The target is a polyhydroxyalkanoic acid system protein from unclassified Bacteroidota.

Target sequence: MADVDITQPHAMSRANAKVAIERVAQDLEAQYGIPYHWDGDTLRFKGKGADGHLDVTDDAARLSIGLNFLLRNTVGADRIRREAEQMLEKHLAQEA

Starting nanobody, numbered sequentially along the chain: EVQLVESGGGLVQAGGSLRLSCVASGISIDDSLIAWYRQPPGNERDWVATILGRLIYYADSVKGRFTVSRDNAKNTLYLQMNSLEPEDTATYYCWDHDREIWGQGTLVTVSS

Predicted starting complex, target first:
């Protein structure tokens, strides 16, 4: 069971959405050392204290994150959800 | 043997600054999930910051005033505490999540 589940709609092609998501993943790897890899249309990642995956469809990105005990009991899933939502919304932006 | 040793505590006036150190042995700071906690006199331990590699989260009460940094060559984690208030008076501990090991603590006293 995931601690964080987000569905972020997008209006891009699936290919363009994957490019946008990979830019985020590359930045996170460079800044924080979070490794990732693609498994078809699913991006899988494993960071310290958290792991998960992001499924890209033609109209949405679906993010699932599992947190370890430390993150759940210090930072909390709600804070991590808000941060992840903001990041996805920004990079998969619907025209405002 | 895995040990965490805190140091750098002392007496400081309100508005002042102090830097605490957490020196690890037997583990690599870079590979560890570490948190800073503090225990005010007569109270339970409170969370201060969580360190996940290069990701660092802070409790709301210290955000903007406290900063964590690290020196991998010295296997040391630092807590820079600025704009100290009397409410920051506590024994400060670092804690390793995976091994469930606490340091001995270092006392910080902030006077008015």
């Amino acid at each position: 069971m995931a601690d964080v589940d987000i569905t972020q709609p997008h209006a891009m092609s699936r290919a363009n959405a994957k490019v946008a998501i990979e830019r985020v993943a590359q930045d996170l790897e460079a800044q924080y050392g979070i490794p990732y890899h693609w498994d078809g249309d699913t991006l899988r990642f494993k960071g310290k204290g958290a792991d998960g995956h992001l499924d890209v469809t033609d109209d949405a990105a679906r993010l699932s994150i599992g947190l370890n005990f430390l993150l759940r009991n210090t930072v909390g899933a709600d804070r991590i959800r808000r941060e992840a939502e903001q990041m996805l919304e920004k990079h998969l932006a619907q025209e405002a | 043997e895995v040990q965490l040793v805190e140091s750098g505590g002392g007496l400081v006036q309100a508005g002042g600054s102090l830097r605490l150190s957490c020196v690890a042995s037997g583990i690599s700071i870079d590979d560890s999930l570490i948190a800073w906690y503090r225990q005010p006199p007569g109270n339970e331990r409170d969370w201060v910051a969580t360190i996940l590699g290069r990701l660092i989260y802070y409790a709301d009460s210290v955000k903007g005033r406290f900063t964590v940094s690290r020196d991998n060559a010295k296997n040391t984690l630092y807590l820079q505490m600025n704009s100290l208030e009397p409410e920051d008076t506590a024994t400060y501990y670092c804690w390793d999540h995976d091994r469930e090991i606490w340091g001995q603590g270092t006392l910080v006293t902030v006077s008015s």

All structures and changes in binding described here are computed predictions, and none has been checked by experiment.

The first design changes tyrosine 57 to histidine and tyrosine 58 to lysine in the binder's CDR2. Tyr57 rests against the target's Val75 and Arg79 and hydrogen-bonds to its Glu83, while the Tyr58 backbone bonds to Arg79. The pair is predicted to impair binding, so the starting nanobody remains the template, the design on which new mutations are made. No reliable bound structure emerges, though losing Tyr57's contacts is a plausible cause.

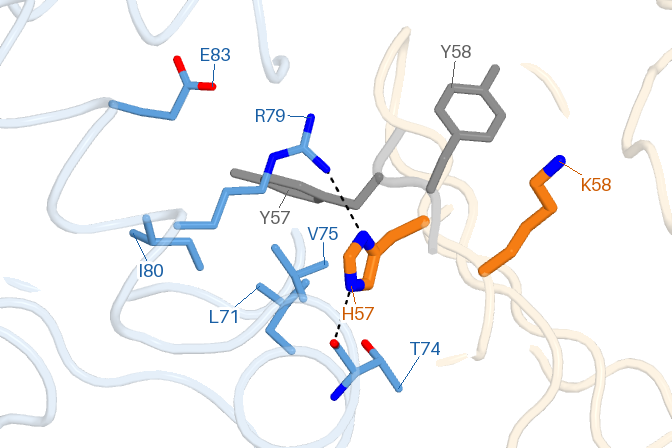
Tyrosine 57 to histidine and tyrosine 58 to lysine near the target's Val75, Arg79 and Glu83, with old side chains gray, new ones orange and target residues blue. Dashes in these pictures mark polar contacts in a single prediction; the discussion ignores those that don't recur across predictions.

Next come threonine 50 to phenylalanine and arginine 54 to methionine, both in CDR2. Thr50 touches the target's Leu70 and hydrogen-bonds to its Thr74. Arg54 bonds to the target backbone at Glu29, Ala30 and Gln31 and lies against Gln31 and Tyr32. This design is inferior by the score. Its placement is uncertain, and either mutation could be responsible.

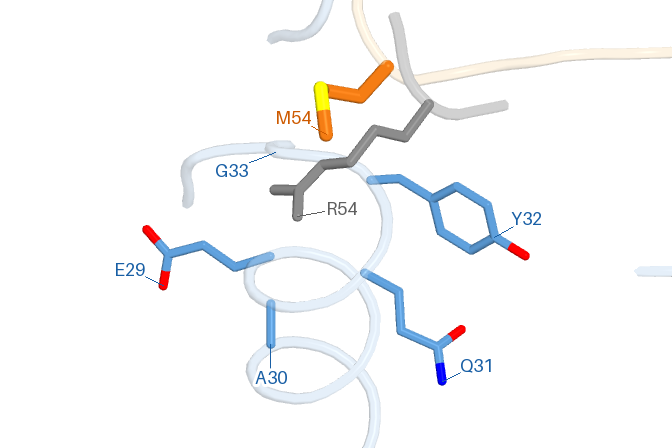
Arginine 54 to methionine beside target residues Glu29 through Gly33.

Aspartate 31 to asparagine, at a CDR1 position that grazes the target's Lys48, is combined with arginine 54 to lysine. Binding is predicted to be greatly impaired, and no dependable complex is found. Lysine keeps the charge but may not reproduce arginine's hydrogen bonds, although its effect is not isolated.

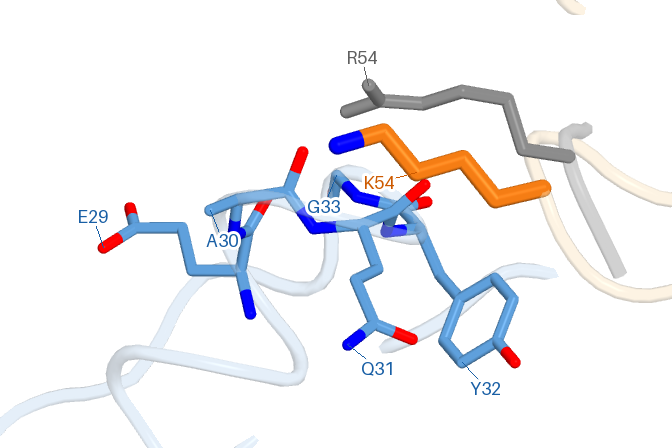
Arginine 54 to lysine, laid onto the template's pose, near target residues Glu29 through Gly33.

Leucine 52 to tryptophan enlarges a CDR2 residue that touches the target's Leu71. Predicted binding is essentially unchanged, and the template stays. The indole also reaches the target's Tyr32, Gly49 and Ala50 and hydrogen-bonds to its Lys48 backbone. These added contacts do not explain the absence of a gain.

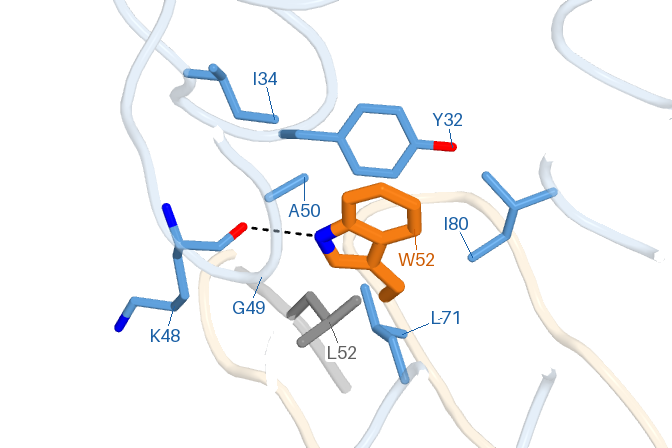
Leucine 52 to tryptophan among the target's Tyr32, Lys48, Gly49, Ala50 and Leu71.

Another design pairs leucine 33 to serine with threonine 50 to tyrosine. Leu33, in CDR1, leans on the target's Lys48, while Thr50 meets its Leu70 and Thr74. The result is far inferior by the score and cannot be placed reliably. Lost packing at position 33, crowding at position 50, or both may account for it.

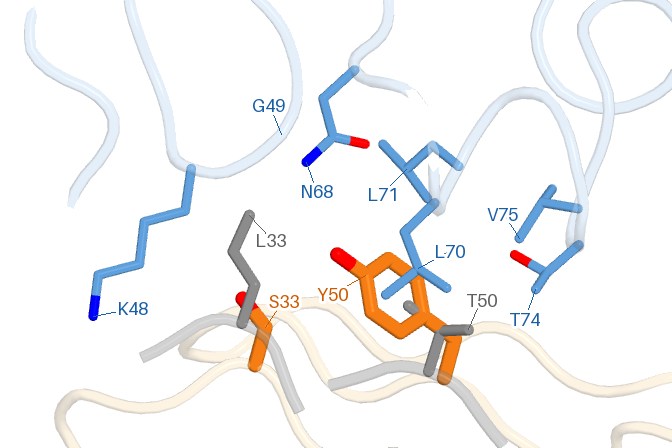
Leucine 33 to serine and threonine 50 to tyrosine near the target's Lys48, Leu70 and Thr74.

Threonine 50 to leucine, made alone, replaces the hydrogen-bond partner of the target's Thr74. It is predicted to impair binding. There is no trustworthy structure to inspect, but leucine is larger and lacks a hydroxyl, which suggests that this position suits a small polar side chain.

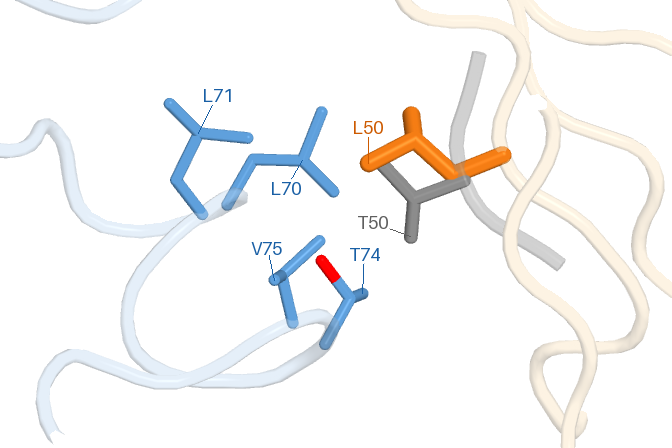
Threonine 50 to leucine beside the target's Leu70, Leu71, Thr74 and Val75.

In CDR3, histidine 97 to leucine alters a residue lying against the target's Leu70. The design is inferior by the score, with an unsettled binding mode. A hydrophobic neighbor apparently does not guarantee that a hydrophobic replacement will fit, and polarity may matter here.

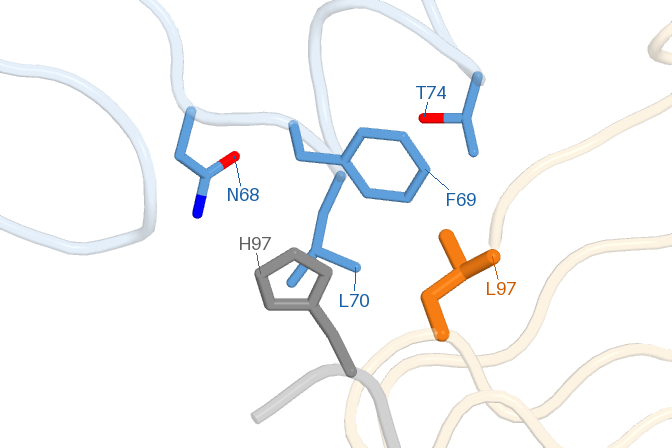
Histidine 97 to leucine near the target's Asn68, Phe69 and Leu70.

The next design has serine 32 to aspartate and histidine 97 to aspartate. Ser32, in CDR1, has no lasting target contact, and His97 touches the target's Leu70. Together the mutations are predicted to improve binding, and this design becomes the template. Asp97 keeps the Leu70 contact and hydrogen-bonds to the target's Asn68, while Asp32 only brushes its Lys48. Nearby packing shifts, with the binder's Leu33 trading the target's Lys48 for Leu71. The new hydrogen bond and a negative charge near the lysine could both contribute.

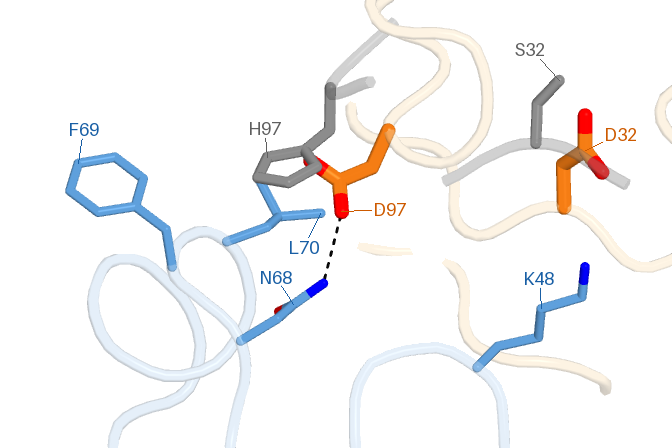
Serine 32 to aspartate and histidine 97 to aspartate with the target's Lys48, Asn68 and Leu70.

Leucine 55 to glutamine changes a CDR2 residue resting on the target's Tyr32. This design is superior by the score and is carried forward. Gln55 touches the target's Gln31 as well as Tyr32, the binder's Leu52 now reaches that tyrosine, and the binder's Arg54 bonds to Gln31 backbone to backbone. An amide probably suits this partly polar surface better than a hydrocarbon does.

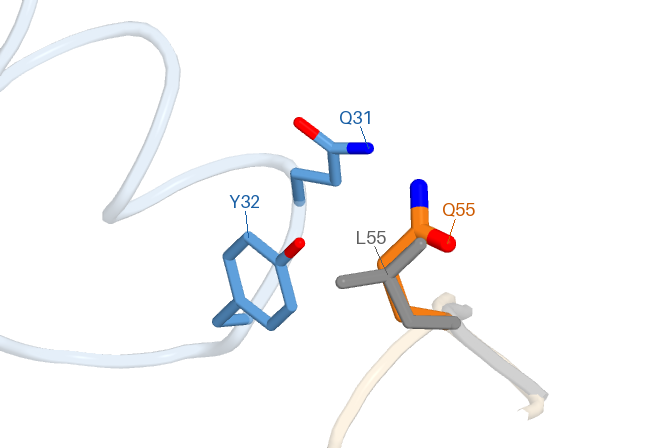
Leucine 55 to glutamine beside the target's Gln31 and Tyr32.

Arginine 54 to methionine and glutamine 55 to asparagine then alter two neighbors that both touch the target's Gln31. They are predicted to impair binding. Asn55 contacts and hydrogen-bonds to the target's Tyr32 but no longer reaches Gln31, which Met54 only skims. A looser hold on Gln31 is the likely cost.

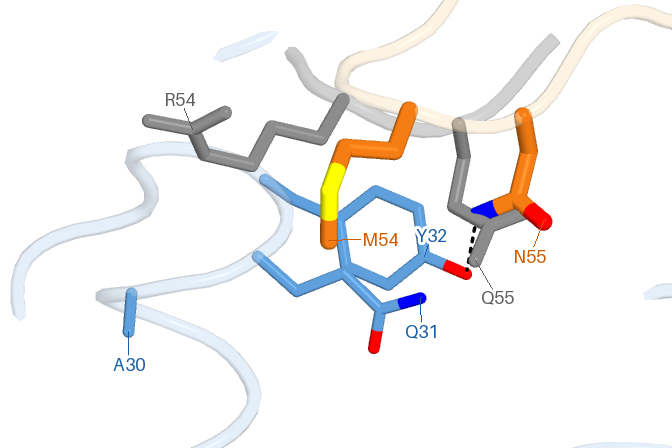
Arginine 54 to methionine and glutamine 55 to asparagine near the target's Ala30, Gln31 and Tyr32.

Leucine 52 to tyrosine is tried with arginine 54 to alanine. In the template, Leu52 touches the target's Tyr32 and Leu71, and Arg54 holds its Gln31. The combination is inferior by the score. Tyr52 adds packing and a hydrogen bond at the target's Lys48, but Ala54 makes little contact and the binder's Gln55 loses its packing. Those losses may outweigh whatever the new ring offers.

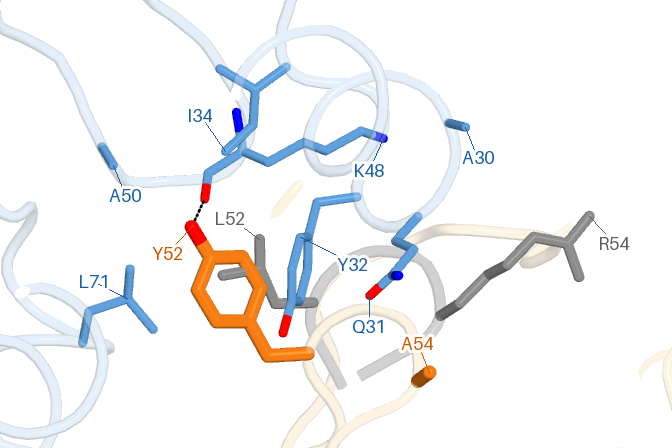
Leucine 52 to tyrosine and arginine 54 to alanine with the target's Gln31, Tyr32, Lys48 and Leu71.

Leucine 52 to tryptophan is now made in the current template, where the leucine meets the target's Tyr32 and Leu71. It is predicted to improve binding greatly and gives the new template. Trp52 nestles among the target's Tyr32, Ile34, Ala50, Leu71 and Ile80 and hydrogen-bonds to its Lys48 backbone. The binder also gains a hydrogen bond from Gln55 to the target's Gln31 and a salt bridge from Asp60 to its Arg79. The same mutation was neutral earlier, when it did not pack against the two isoleucines. The intervening mutations may let the indole settle deeper, so a neutral mutation can merit retesting once its surroundings change.

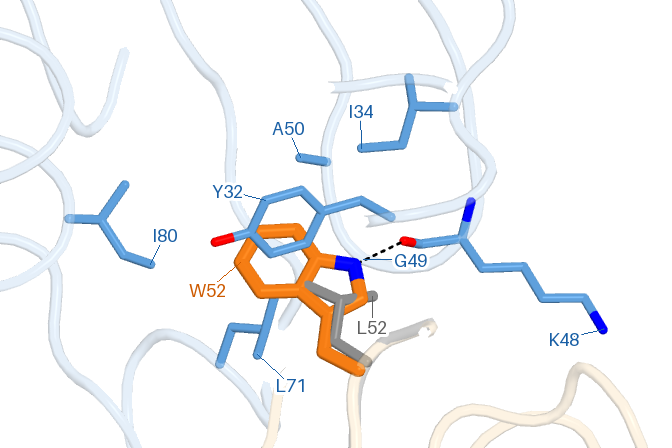
Leucine 52 to tryptophan among the target's Tyr32, Ile34, Lys48, Ala50, Leu71 and Ile80.

Leucine 33 to isoleucine moves the branch point of a side chain that touches the target's Leu70 and Leu71. The design is about level by the score and is not adopted. Ile33 lies against the target's Lys48 instead, while the binder's Trp52 and Tyr57 gain packing, so gains and losses may cancel.

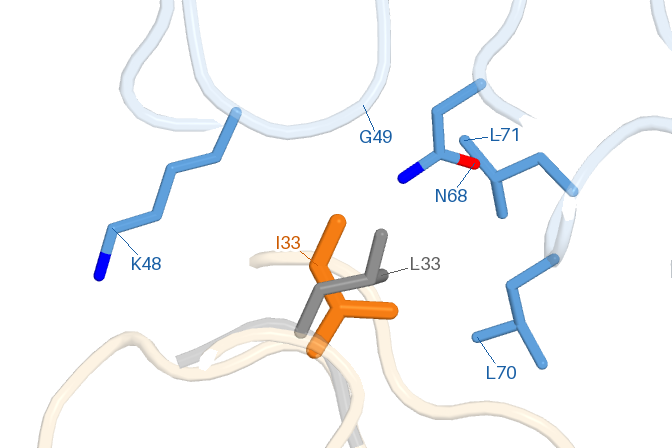
Leucine 33 to isoleucine near the target's Lys48, Leu70 and Leu71.

Aspartate 32 to tyrosine replaces a binder residue that, in this template, forms a salt bridge with the target's Lys48. The mutation is predicted to impair binding. The ring scarcely meets the lysine and probably cannot make up for the missing charge pair.

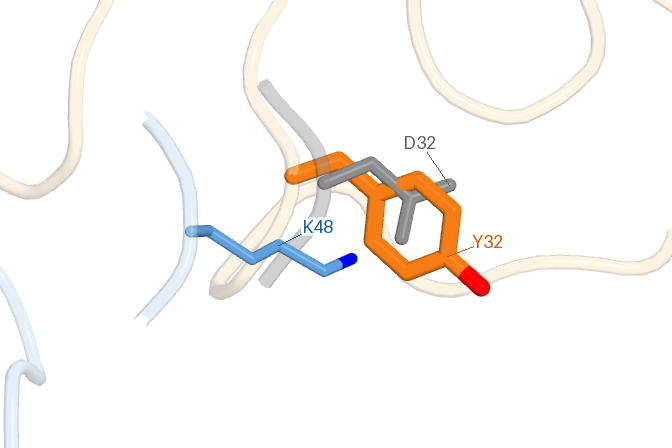
Aspartate 32 to tyrosine beside the target's Lys48.

Aspartate 97 to serine shortens the residue that bonds to the target's Asn68 and touches its Leu70. This design is far inferior by the score. Ser97 keeps the hydrogen bond but leaves Leu70, and the binder's Trp47, Thr50 and Trp52 each lose some packing. The bond alone seems insufficient, and aspartate's size or charge may help seat the wider interface.

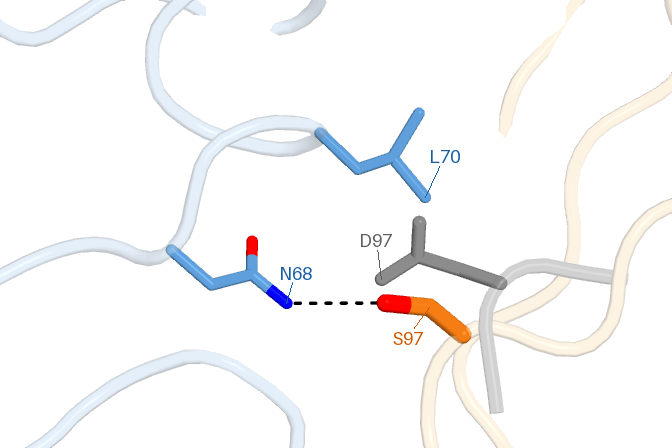
Aspartate 97 to serine with the target's Asn68 and Leu70.

Aspartate 32 to leucine puts an aliphatic side chain in place of the salt-bridge partner of the target's Lys48. Predicted binding is impaired. Leu32 hardly reaches the lysine, and the binder's Asp60 and Asp97 lose their polar links to the target. As with tyrosine, the lost charge is the likely reason.

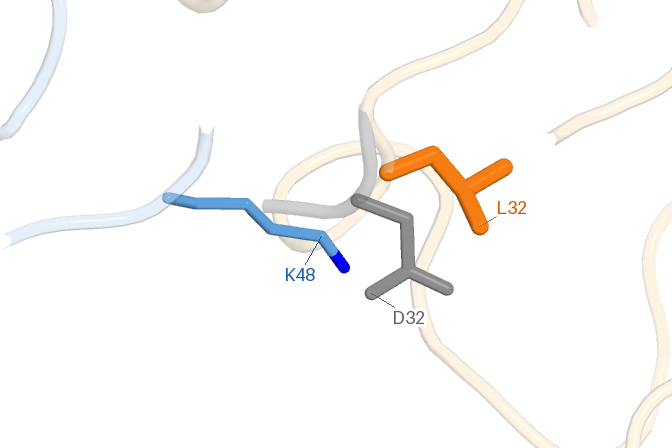
Aspartate 32 to leucine beside the target's Lys48.

Aspartate 32 to serine and threonine 50 to arginine change the partners of the target's Lys48 and of its Thr74 and Val75, respectively. The pair is predicted to impair binding severely, and no credible complex results. Removing the salt bridge and crowding position 50 may both play a part.

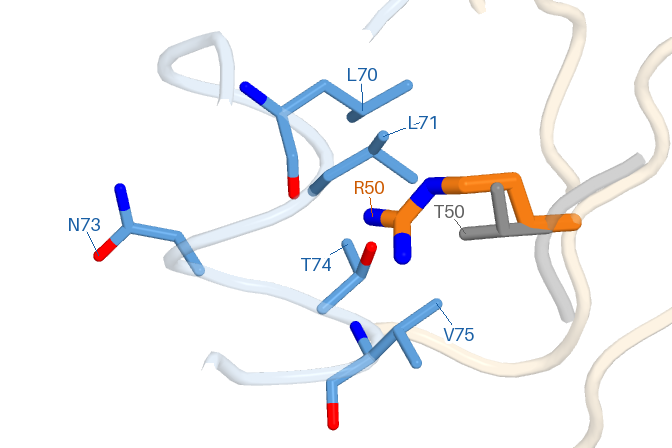
Threonine 50 to arginine, laid onto the template's pose, near the target's Leu70, Thr74 and Val75.

The best design overall carries serine 32 to aspartate, leucine 52 to tryptophan, leucine 55 to glutamine and histidine 97 to aspartate. It is far superior to the start by the score, and its interface is modelled with confidence.

Final sequence: EVQLVESGGGLVQAGGSLRLSCVASGISIDDDLIAWYRQPPGNERDWVATIWGRQIYYADSVKGRFTVSRDNAKNTLYLQMNSLEPEDTATYYCWDDDREIWGQGTLVTVSS

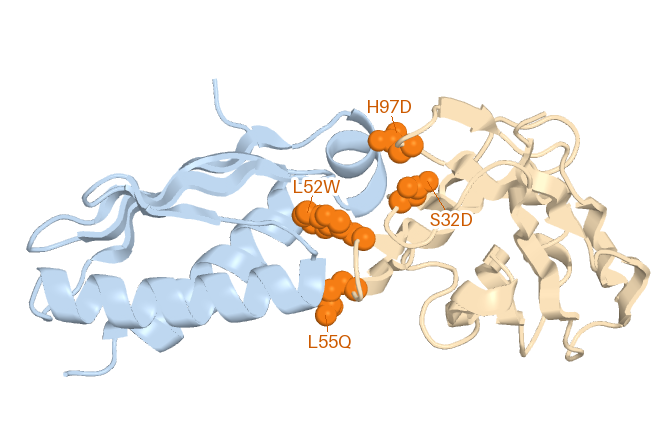
The final complex, with the target pale blue, the binder pale orange and side chains that differ from the start as orange spheres.

For this target, the predictions favor tryptophan at binder position 52, filling the hydrophobic pocket lined by the target's Tyr32, Ile34, Leu71 and Ile80. Its benefit appears only alongside the polar mutations: Asp32 facing the target's Lys48, Asp97 by its Asn68 and Leu70, and Gln55 at its Gln31 and Tyr32. The predictions also favor keeping the binder's small Thr50 against the target's Thr74, Arg54 against Gln31, and Tyr57 against Val75, Arg79 and Glu83, although the last two were only mutated together with other residues. They argue against larger side chains at position 50, uncharged replacements for Asp32, and leucine or serine at position 97.